Mutating a minibinder against a Sel1 repeat protein

The starting design was a 64-residue minibinder with four helices, and it had no reliably predicted position on its target, a Sel1 repeat family protein from Pseudomonadota. Nothing was measured in a lab; every structure and outcome here was computed.

Target sequence: MAFTDVETAEAHAAADSNDPTGEDLCKLGLLYSTGQCGVVDYVEAHKWFNLAALMGSEPAKHYRRELSGEMDGEQIAAAQRAAREWLSTRH

Starting binder: MSEKEKIVKELLKLYEKKDVEGVIKYVKEQGIKNEGILSAIKFGASDPDMLAIQLKANLKEFLK

In silico complex, binder last:
């Protein structure tokens, strides 16, 4: 079952909020890793799982590890850069 | 071996001993400013296996 455009927009809005939760960010990672947002993007998914894990999401650590097995080192490094950039651009 | 290669090998060595606090202290003591290493520690500190994966993933870029 695919996520709706509304559910996808709600996940992105939660991530842009002042106080996103690890659960919010983990949902975003799942949208991109499964293609439920309309696109499969492992680098984007890994980025969101990194951020979710940082914010205390234990499921995100599991999903990140699984996804890393499908990615090469350049993709993993790109996801880390994207996560770092997202954090630095907050506020 | 370059100074950067020594840093990465020491960090991985500390991690293989499951000494996550030692990894963090080493980075702080060496004054390491590399964003790739700092990010790998930030995102991997609570997940030791992912820390090693993320450090290795950054090796080429850090050394270049």
């Amino acid at each position: 079952m695919a996520f709706t455009d509304v559910e996808t927009a709600e996940a992105h809005a939660a991530a842009d909020s002042n106080d996103p939760t690890g659960e919010d960010l983990c949902k975003l990672g799942l949208l991109y890793s499964t293609g439920q947002c309309g696109v499969v993007d492992y680098v984007e998914a890994h980025k969101w799982f990194n951020l979710a894990a940082l914010m205390g999401s234990e499921p995100a650590k599991h999903y990140r590890r699984e996804l890393s097995g499908e990615m090469d080192g350049e993709q993993i490094a790109a996801a880390q850069r994207a996560a770092r950039e997202w954090l630095s651009t907050r506020h | 071996m370059s100074e950067k290669e020594k840093i990465v090998k020491e960090l991985l060595k500390l991690y293989e001993k499951k000494d996550v606090e030692g990894v963090i202290k080493y980075v702080k003591e060496q004054g390491i400013k590399n964003e790739g290493i700092l990010s790998a520690i930030k995102f991997g500190a609570s997940d030791p296996d992912m820390l090693a994966i993320q450090l290795k993933a950054n090796l080429k870029e850090f050394l270049k």

Each round applied a few mutations to the running best, initially the starting design. Residues belong to the binder unless identified as the target's.

Round 1. With K42Q+N58S, the binder's predicted affinity for the target rose. The binder now had a defined pose, with Gln42 in helix 3 hydrogen bonding to target Arg84 and Ser58 in helix 4 to target Gln80. Removing a lysine near an arginine may have eased charge repulsion, though neither mutation was tested alone. This variant became the running best.

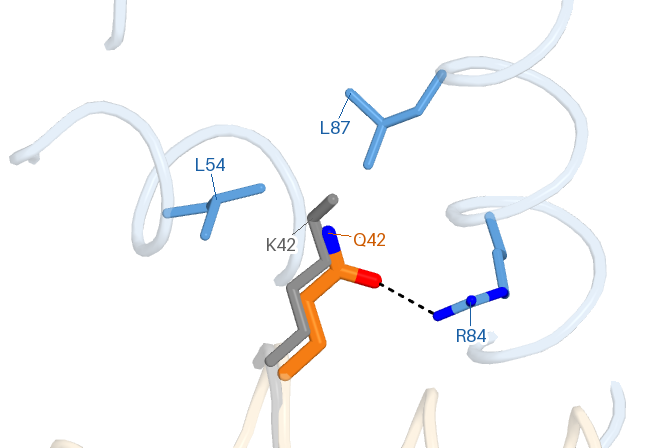
K42Q, with the old side chain in gray, the new one in orange, and target Leu54, Arg84 and Leu87 in blue. The close-ups each come from a single predicted structure, whose polar contacts are dashed; the discussion ignores those that don't recur across predictions.

Round 2. Per the model, F43K+Q54H probably lowered affinity sharply. Phe43 in helix 3 had nestled against a largely nonpolar target patch including Leu51, Leu54, Ala83 and Leu87, while Gln54 in helix 4 had hydrogen bonded to target Asn50. The variant had no dependable pose and was dropped. A charged lysine would suit those leucines poorly, though the histidine may also have hurt.

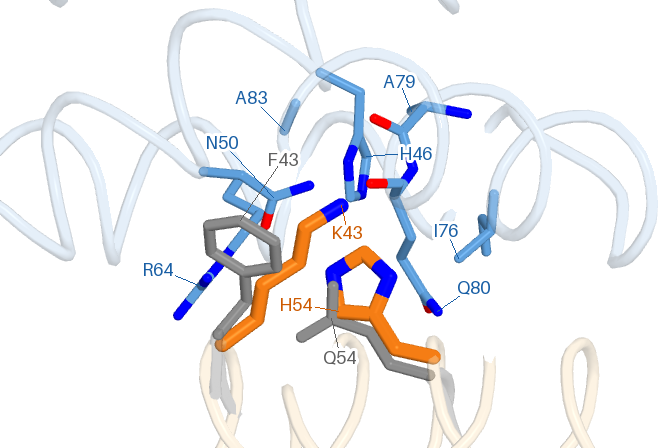
F43K+Q54H laid onto the earlier design's pose, with target Asn50, Arg64, Gln80 and Ala83.

Round 3. Benchmarked against the running best, S39F+S46Y ranked lower for predicted binding. Ser39 in helix 3 had only grazed target Gln80 and Arg84, and Ser46 in the following loop had brushed target Lys61. The pose became uncertain, perhaps because one or both sites lacked room for an aromatic ring. Both serines stayed.

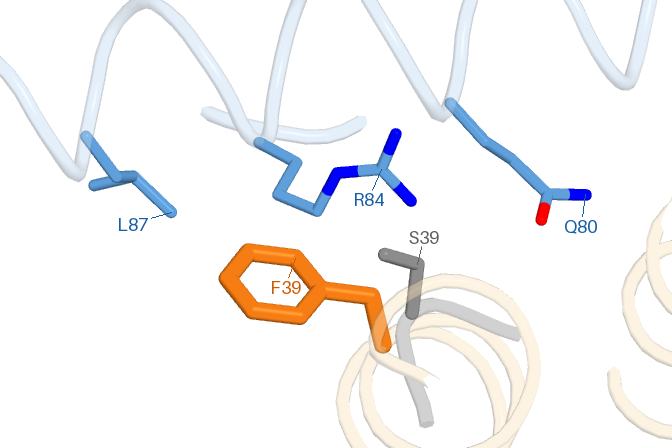
S39F with target Gln80, Arg84 and Leu87.

Round 4. The G36I+F43M variant was predicted to bind less tightly than the running best. Gly36 in helix 3 had lightly touched target Gln80, and Phe43 had covered the leucine patch. No clear pose remained, and the pair was discarded. Methionine is hydrophobic but may be too flexible to replace a flat ring, and isoleucine may have crowded the glycine's spot.

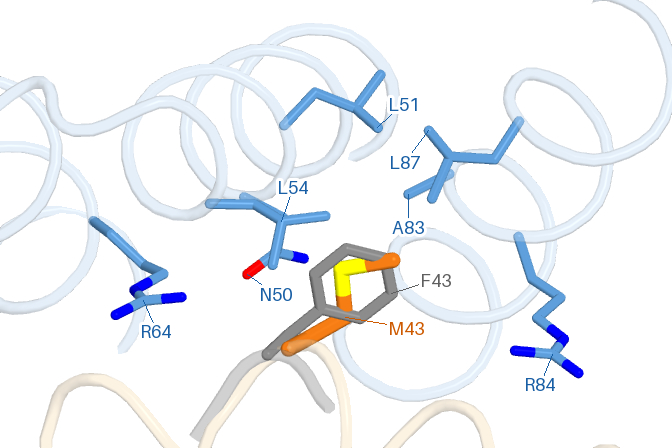
F43M with target Asn50, Leu51, Leu54, Ala83 and Leu87.

Round 5. With L38I+F43S, predicted affinity fell steeply. The variant could not be placed reliably and was set aside. Leu38 in helix 3 had made only glancing contact with target Arg84, so the likelier cause was swapping the well-packed Phe43 ring for a small, polar serine.

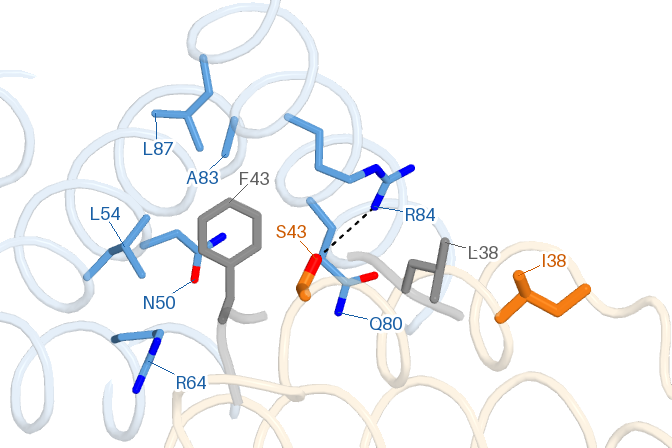
L38I+F43S with target Leu54, Ala83, Arg84 and Leu87.

Round 6. According to the model, S39A+F43N probably weakened binding greatly. Ser39 had been marginal to the interface, whereas Phe43 had lain against nonpolar target side chains that asparagine's amide would match poorly. That mismatch may explain why the pose was no longer defined. The running best stood.

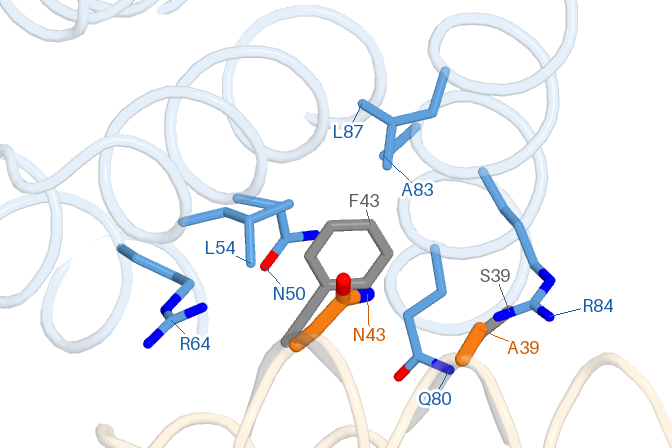
S39A+F43N laid onto the earlier design's pose, with target Leu54, Gln80, Arg84 and Leu87.

Round 7. Compared with the running best, F43W+M50A+A57Q ranked far lower for predicted binding. Besides Phe43, this changed two helix 4 residues: Met50, which had rested on target Arg64, and Ala57, which had sat against target Gly73. No trustworthy pose emerged, and nothing was kept. Tryptophan or glutamine may have been too big, or alanine too short, but their effects could not be separated.

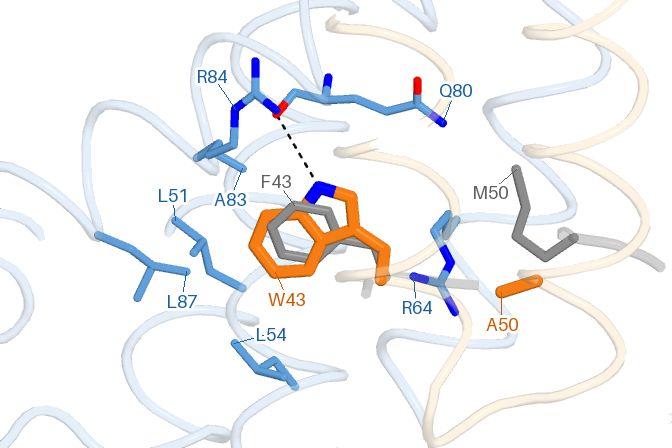
F43W+M50A with target Leu51, Leu54, Arg64 and Leu87.

Round 8. The modelled complex with Q42D+F43S was much less tight than that of the running best. The mutations replaced both the glutamine bonded to target Arg84 and the ring on the leucine patch, leaving the pose unresolved. Aspartate could in principle pair with that arginine, but it did not rescue F43S, and the variant was dropped.

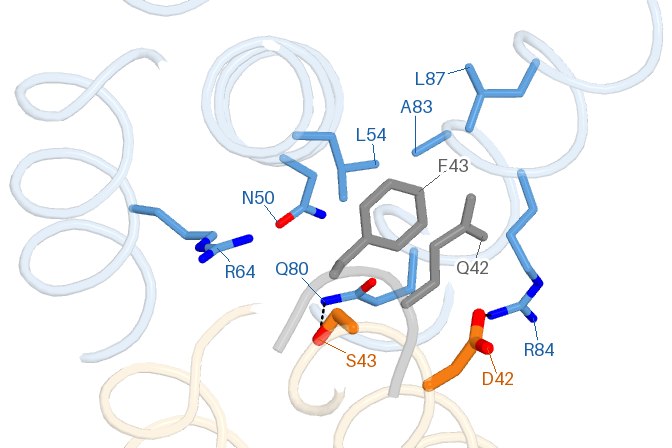
Q42D+F43S with target Leu54, Ala83, Arg84 and Leu87.

Round 9. With S39Q+A57T, computed affinity fell. Ser39 had skimmed target Gln80 and Arg84, and Ala57 had fitted against target Gly73; their larger replacements gave no settled pose and were not retained. Glycine lets a neighboring helix come very close, so a branched threonine may have got in the way.

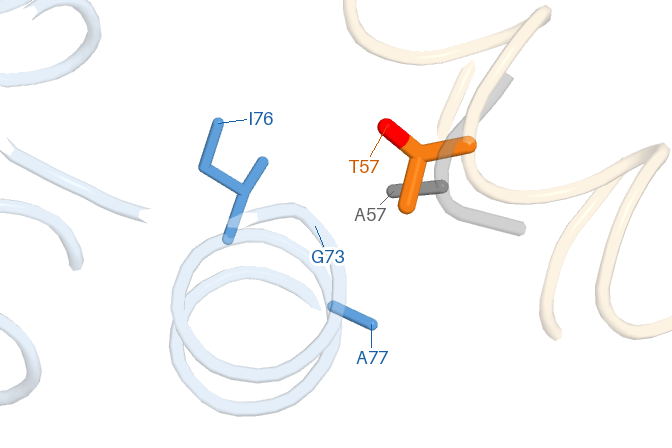
A57T with target Gly73, Ile76 and Ala77.

Round 10. Per the model, K28E+M50Q probably boosted affinity greatly. Gln50 kept methionine's packing on target Arg64 and added a hydrogen bond to target Ser68, a plausible advantage on this polar surface. In helix 3, Ser39 and the Glu35 backbone gained hydrogen bonds to target Arg84, which Phe43 no longer touched. Position 28 in helix 2 had no lasting target contact either way, though its charge reversal may have contributed. Both mutations were carried forward.

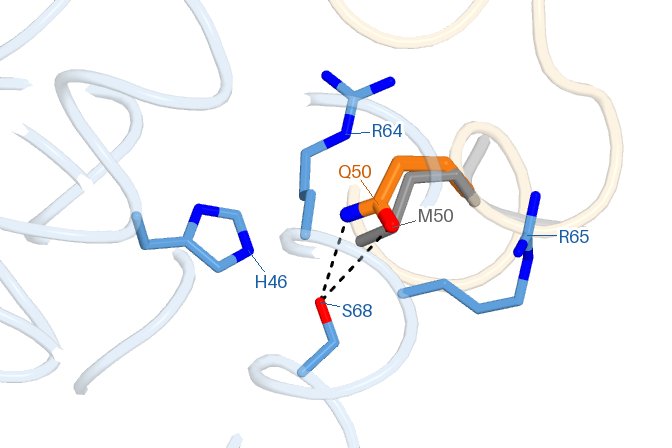
M50Q with target His46, Arg64, Arg65 and Ser68.

Round 11. Benchmarked against the new running best, K9A+Q54N ranked about equally for predicted binding. Gln54 had hydrogen bonded to target Asn50 and Gln80, while the shorter Asn54 held only the latter. Target Arg84 traded its hydrogen bonds with Glu35 and Ser39 for one with Gln42, and gained packing that may have offset the losses. Position 9 in helix 1 stayed off the interface. The pair was not adopted.

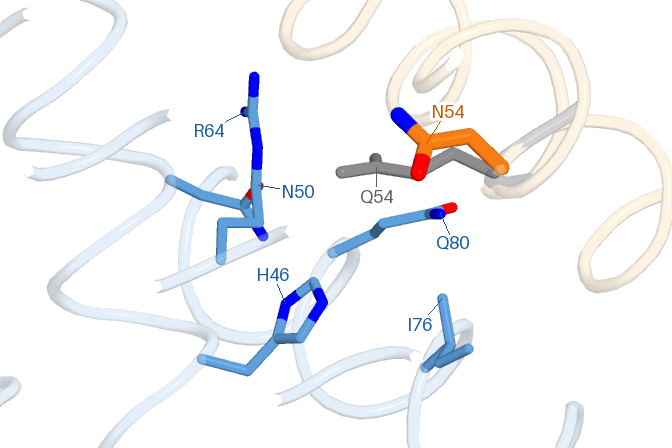
Q54N with target His46, Asn50, Ile76 and Gln80.

Round 12. The K17A+K60E variant was expected to bind about as tightly as the running best. Neither position 17 in helix 1 nor position 60 in helix 4 held a steady target contact before or after, which probably explains the lack of effect. Both lysines remained.

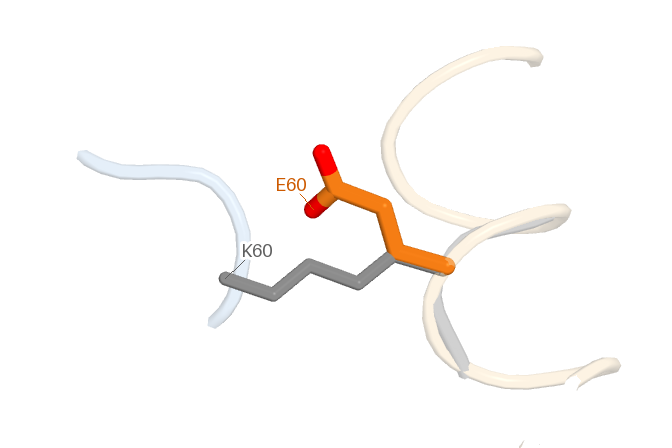
K60E, with no target residue close enough to draw.

Round 13. With K17A+A45I, predicted affinity stayed roughly where it was. Position 45 shared helix 3 with Phe43, but neither alanine nor isoleucine there engaged the target, and position 17 again did not. The added hydrophobic bulk apparently had no target surface to cover, and the running best was unchanged.

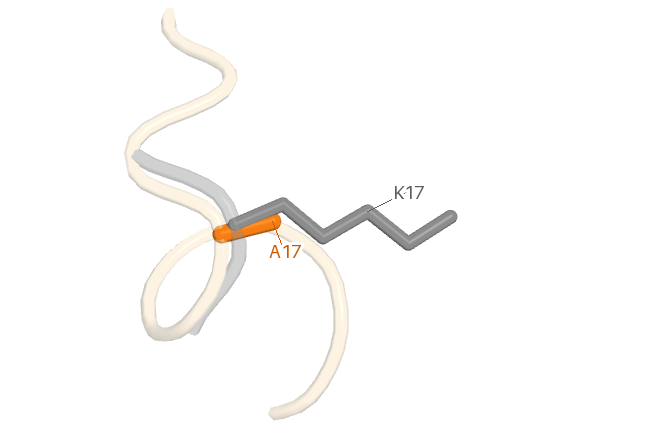
K17A, with no target residue near enough to show.

Round 14. The model suggested that S39T+Q50D probably left affinity about the same. Thr39 preserved serine's hydrogen bond to target Arg84. Asp50 exchanged glutamine's packing and its bond to target Ser68 for salt bridges with target Arg64 and Arg65, while Ser58 lost its bond to target Gln80. Gains and losses may have cancelled, and neither mutation was kept.

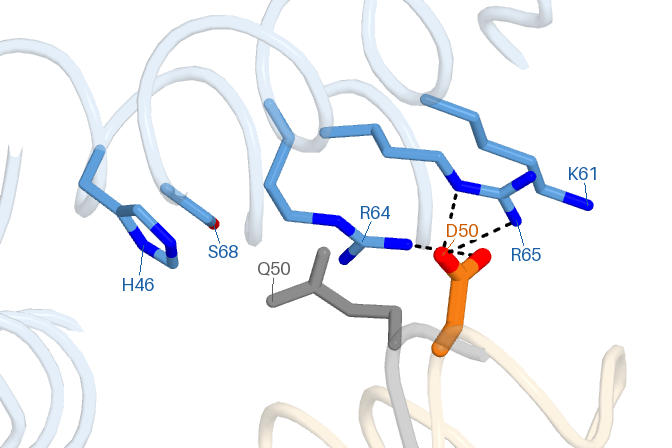
Q50D with target Lys61, Arg64, Arg65 and Ser68.

Round 15. Set against the running best, F43N+S46I ranked far lower for predicted binding. Phe43 had been packing on target Asn50, Gln80, Ala83 and Leu87, and Ser46 by now hydrogen bonded to target Lys61. Asparagine offers little nonpolar surface and isoleucine has no hydroxyl, so either could have contributed to the loss of a clear pose. The variant was discarded.

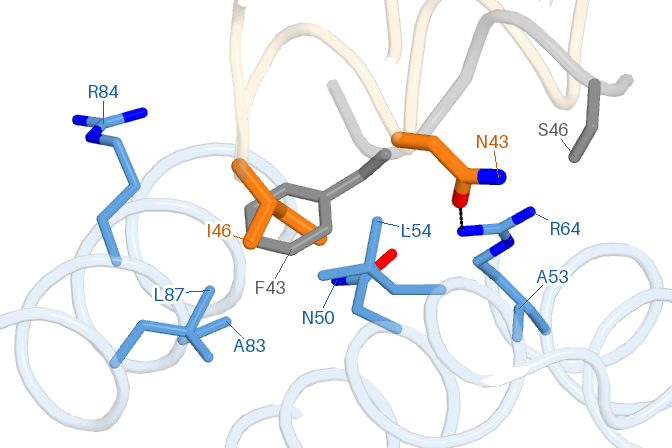
F43N+S46I with target Asn50, Leu54, Ala83 and Leu87.

Round 16. The K9A+L12K+N34D variant was predicted to bind much more tightly than the running best. Positions 9 and 12 in helix 1 and position 34 in the loop before helix 3 made no steady target contact, before or after. Target Gln80 shifted its packing from Ser39 and Phe43 to Gln54, with which it also gained a backbone hydrogen bond. These modest changes did not explain so large a gain. All three mutations were carried forward.

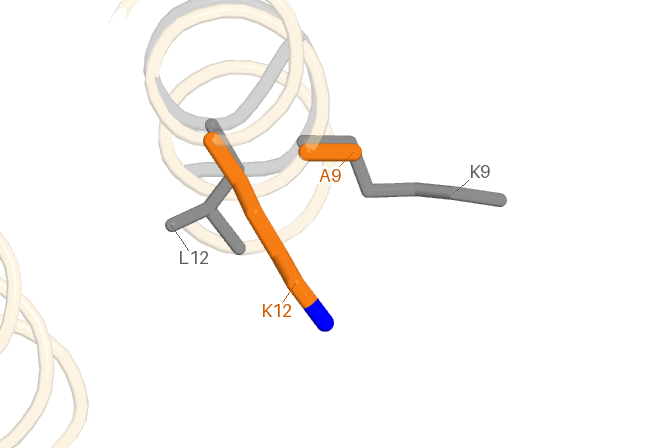
K9A+L12K, with no target residue close enough to draw.

Round 17. With E35R+Q54D+E61R, predicted affinity dropped sharply. Glu35 had formed a salt bridge with target Arg84, and Arg35 put a like charge there instead. Arg61 in helix 4 did the same near target Arg81, whereas Glu61 had merely grazed target Glu74 and Ala77. Asp54 still held target Gln80 but lost target Asn50. Repulsion was a likely contributor, despite a new salt bridge from Asp47 to target Arg64. The running best stood.

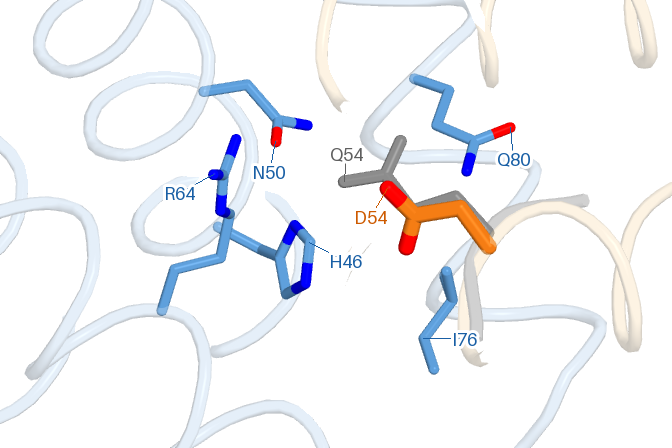
Q54D with target His46, Asn50, Arg64 and Gln80.

Round 18. Per the model, G36K+Q50E+Q54F probably cut affinity severely. Lys36, like the glycine, hardly met the target. Glu50 kept the bond to target Ser68 and formed a salt bridge with target Arg64. Phe54 packed against target His46, Arg64, Ile76 and Gln80 but gave up glutamine's hydrogen bonds, while Phe43 lost contact with target Leu54. Leaving polar partners unsatisfied may have outweighed the new packing. None of the three was kept.

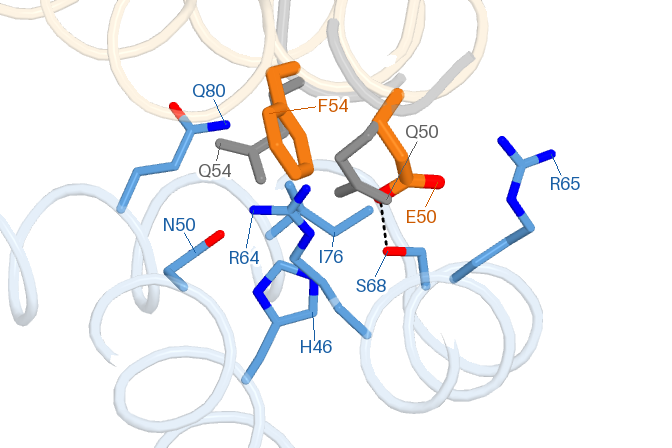
Q50E+Q54F with target His46, Asn50, Arg64, Ser68 and Gln80.

Round 19. Benchmarked against the running best, Q50D+A57L ranked far lower for predicted binding. Gln50 had engaged target Arg64 and Ser68, and Ala57 had tucked against target Gly73 and Ile76; the variant had no reliable pose and was dropped. Since Q50D had been tolerated in round 14, albeit among different mutations, an oversized leucine was the likelier cause.

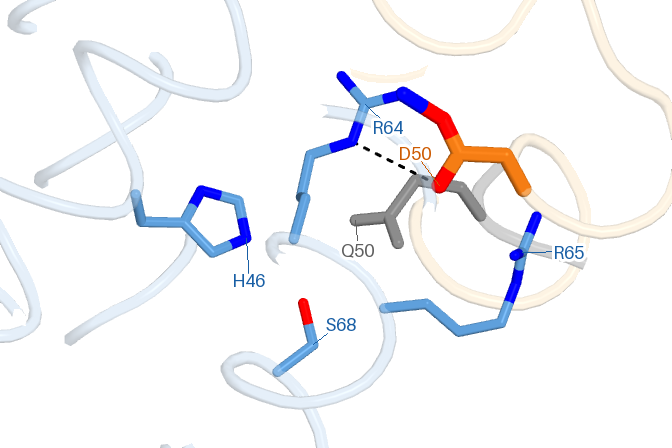
Q50D with target His46, Arg64, Arg65 and Ser68.

The best design overall came from round 16 and carried K9A+L12K+K28E+N34D+K42Q+M50Q+N58S. Its predicted binding was far better than the starting design's, with a confidently modelled interface along helices 3 and 4.

Final binder: MSEKEKIVAELKKLYEKKDVEGVIKYVEEQGIKDEGILSAIQFGASDPDQLAIQLKASLKEFLK

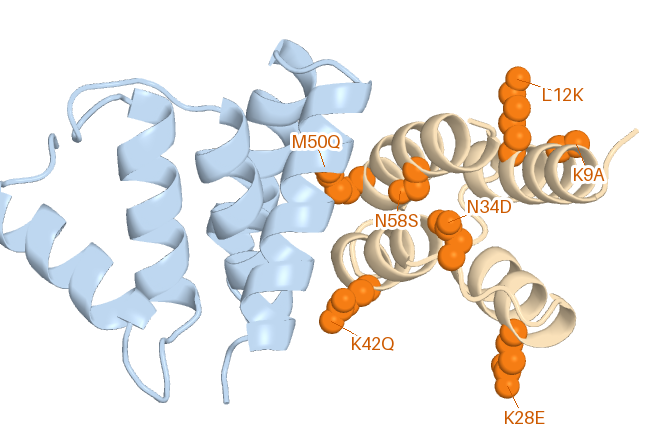
The whole final complex, with the target in pale blue, the binder in pale orange, and side chains that differ from the start as orange spheres.

For this target, the predictions favored a hydrophobic anchor surrounded by polar contacts. The anchor was Phe43, lying on target Asn50, Leu54, Ala83 and Leu87, with a backbone hydrogen bond to target Arg64. Every variant that replaced it fared worse, although each also carried other mutations.

Around it, the predictions favored hydrogen-bonding side chains: Gln50 for target Ser68, Gln54 for target Asn50 and Gln80, and serines at 39, 46 and 58 for target Arg84, Lys61 and Gln80 respectively. Thr39, Asp50 and Asn54 appeared tolerable. Neutral Gln42 ended up resting on target Leu54, and Ile53 on target Ser68. Opposite charges completed the interface, with Glu35, Asp47 and Lys64 pairing with target Arg84, Arg65 and Glu74. All three improvements also made the binder more negative, which may suit this arginine-rich site, though doing so in round 12 brought no gain.

With the caution that mutations always came in groups, the predictions argued against replacing Phe43, enlarging Ala57, putting a ring at position 54, or placing positive charges beside the target's arginines.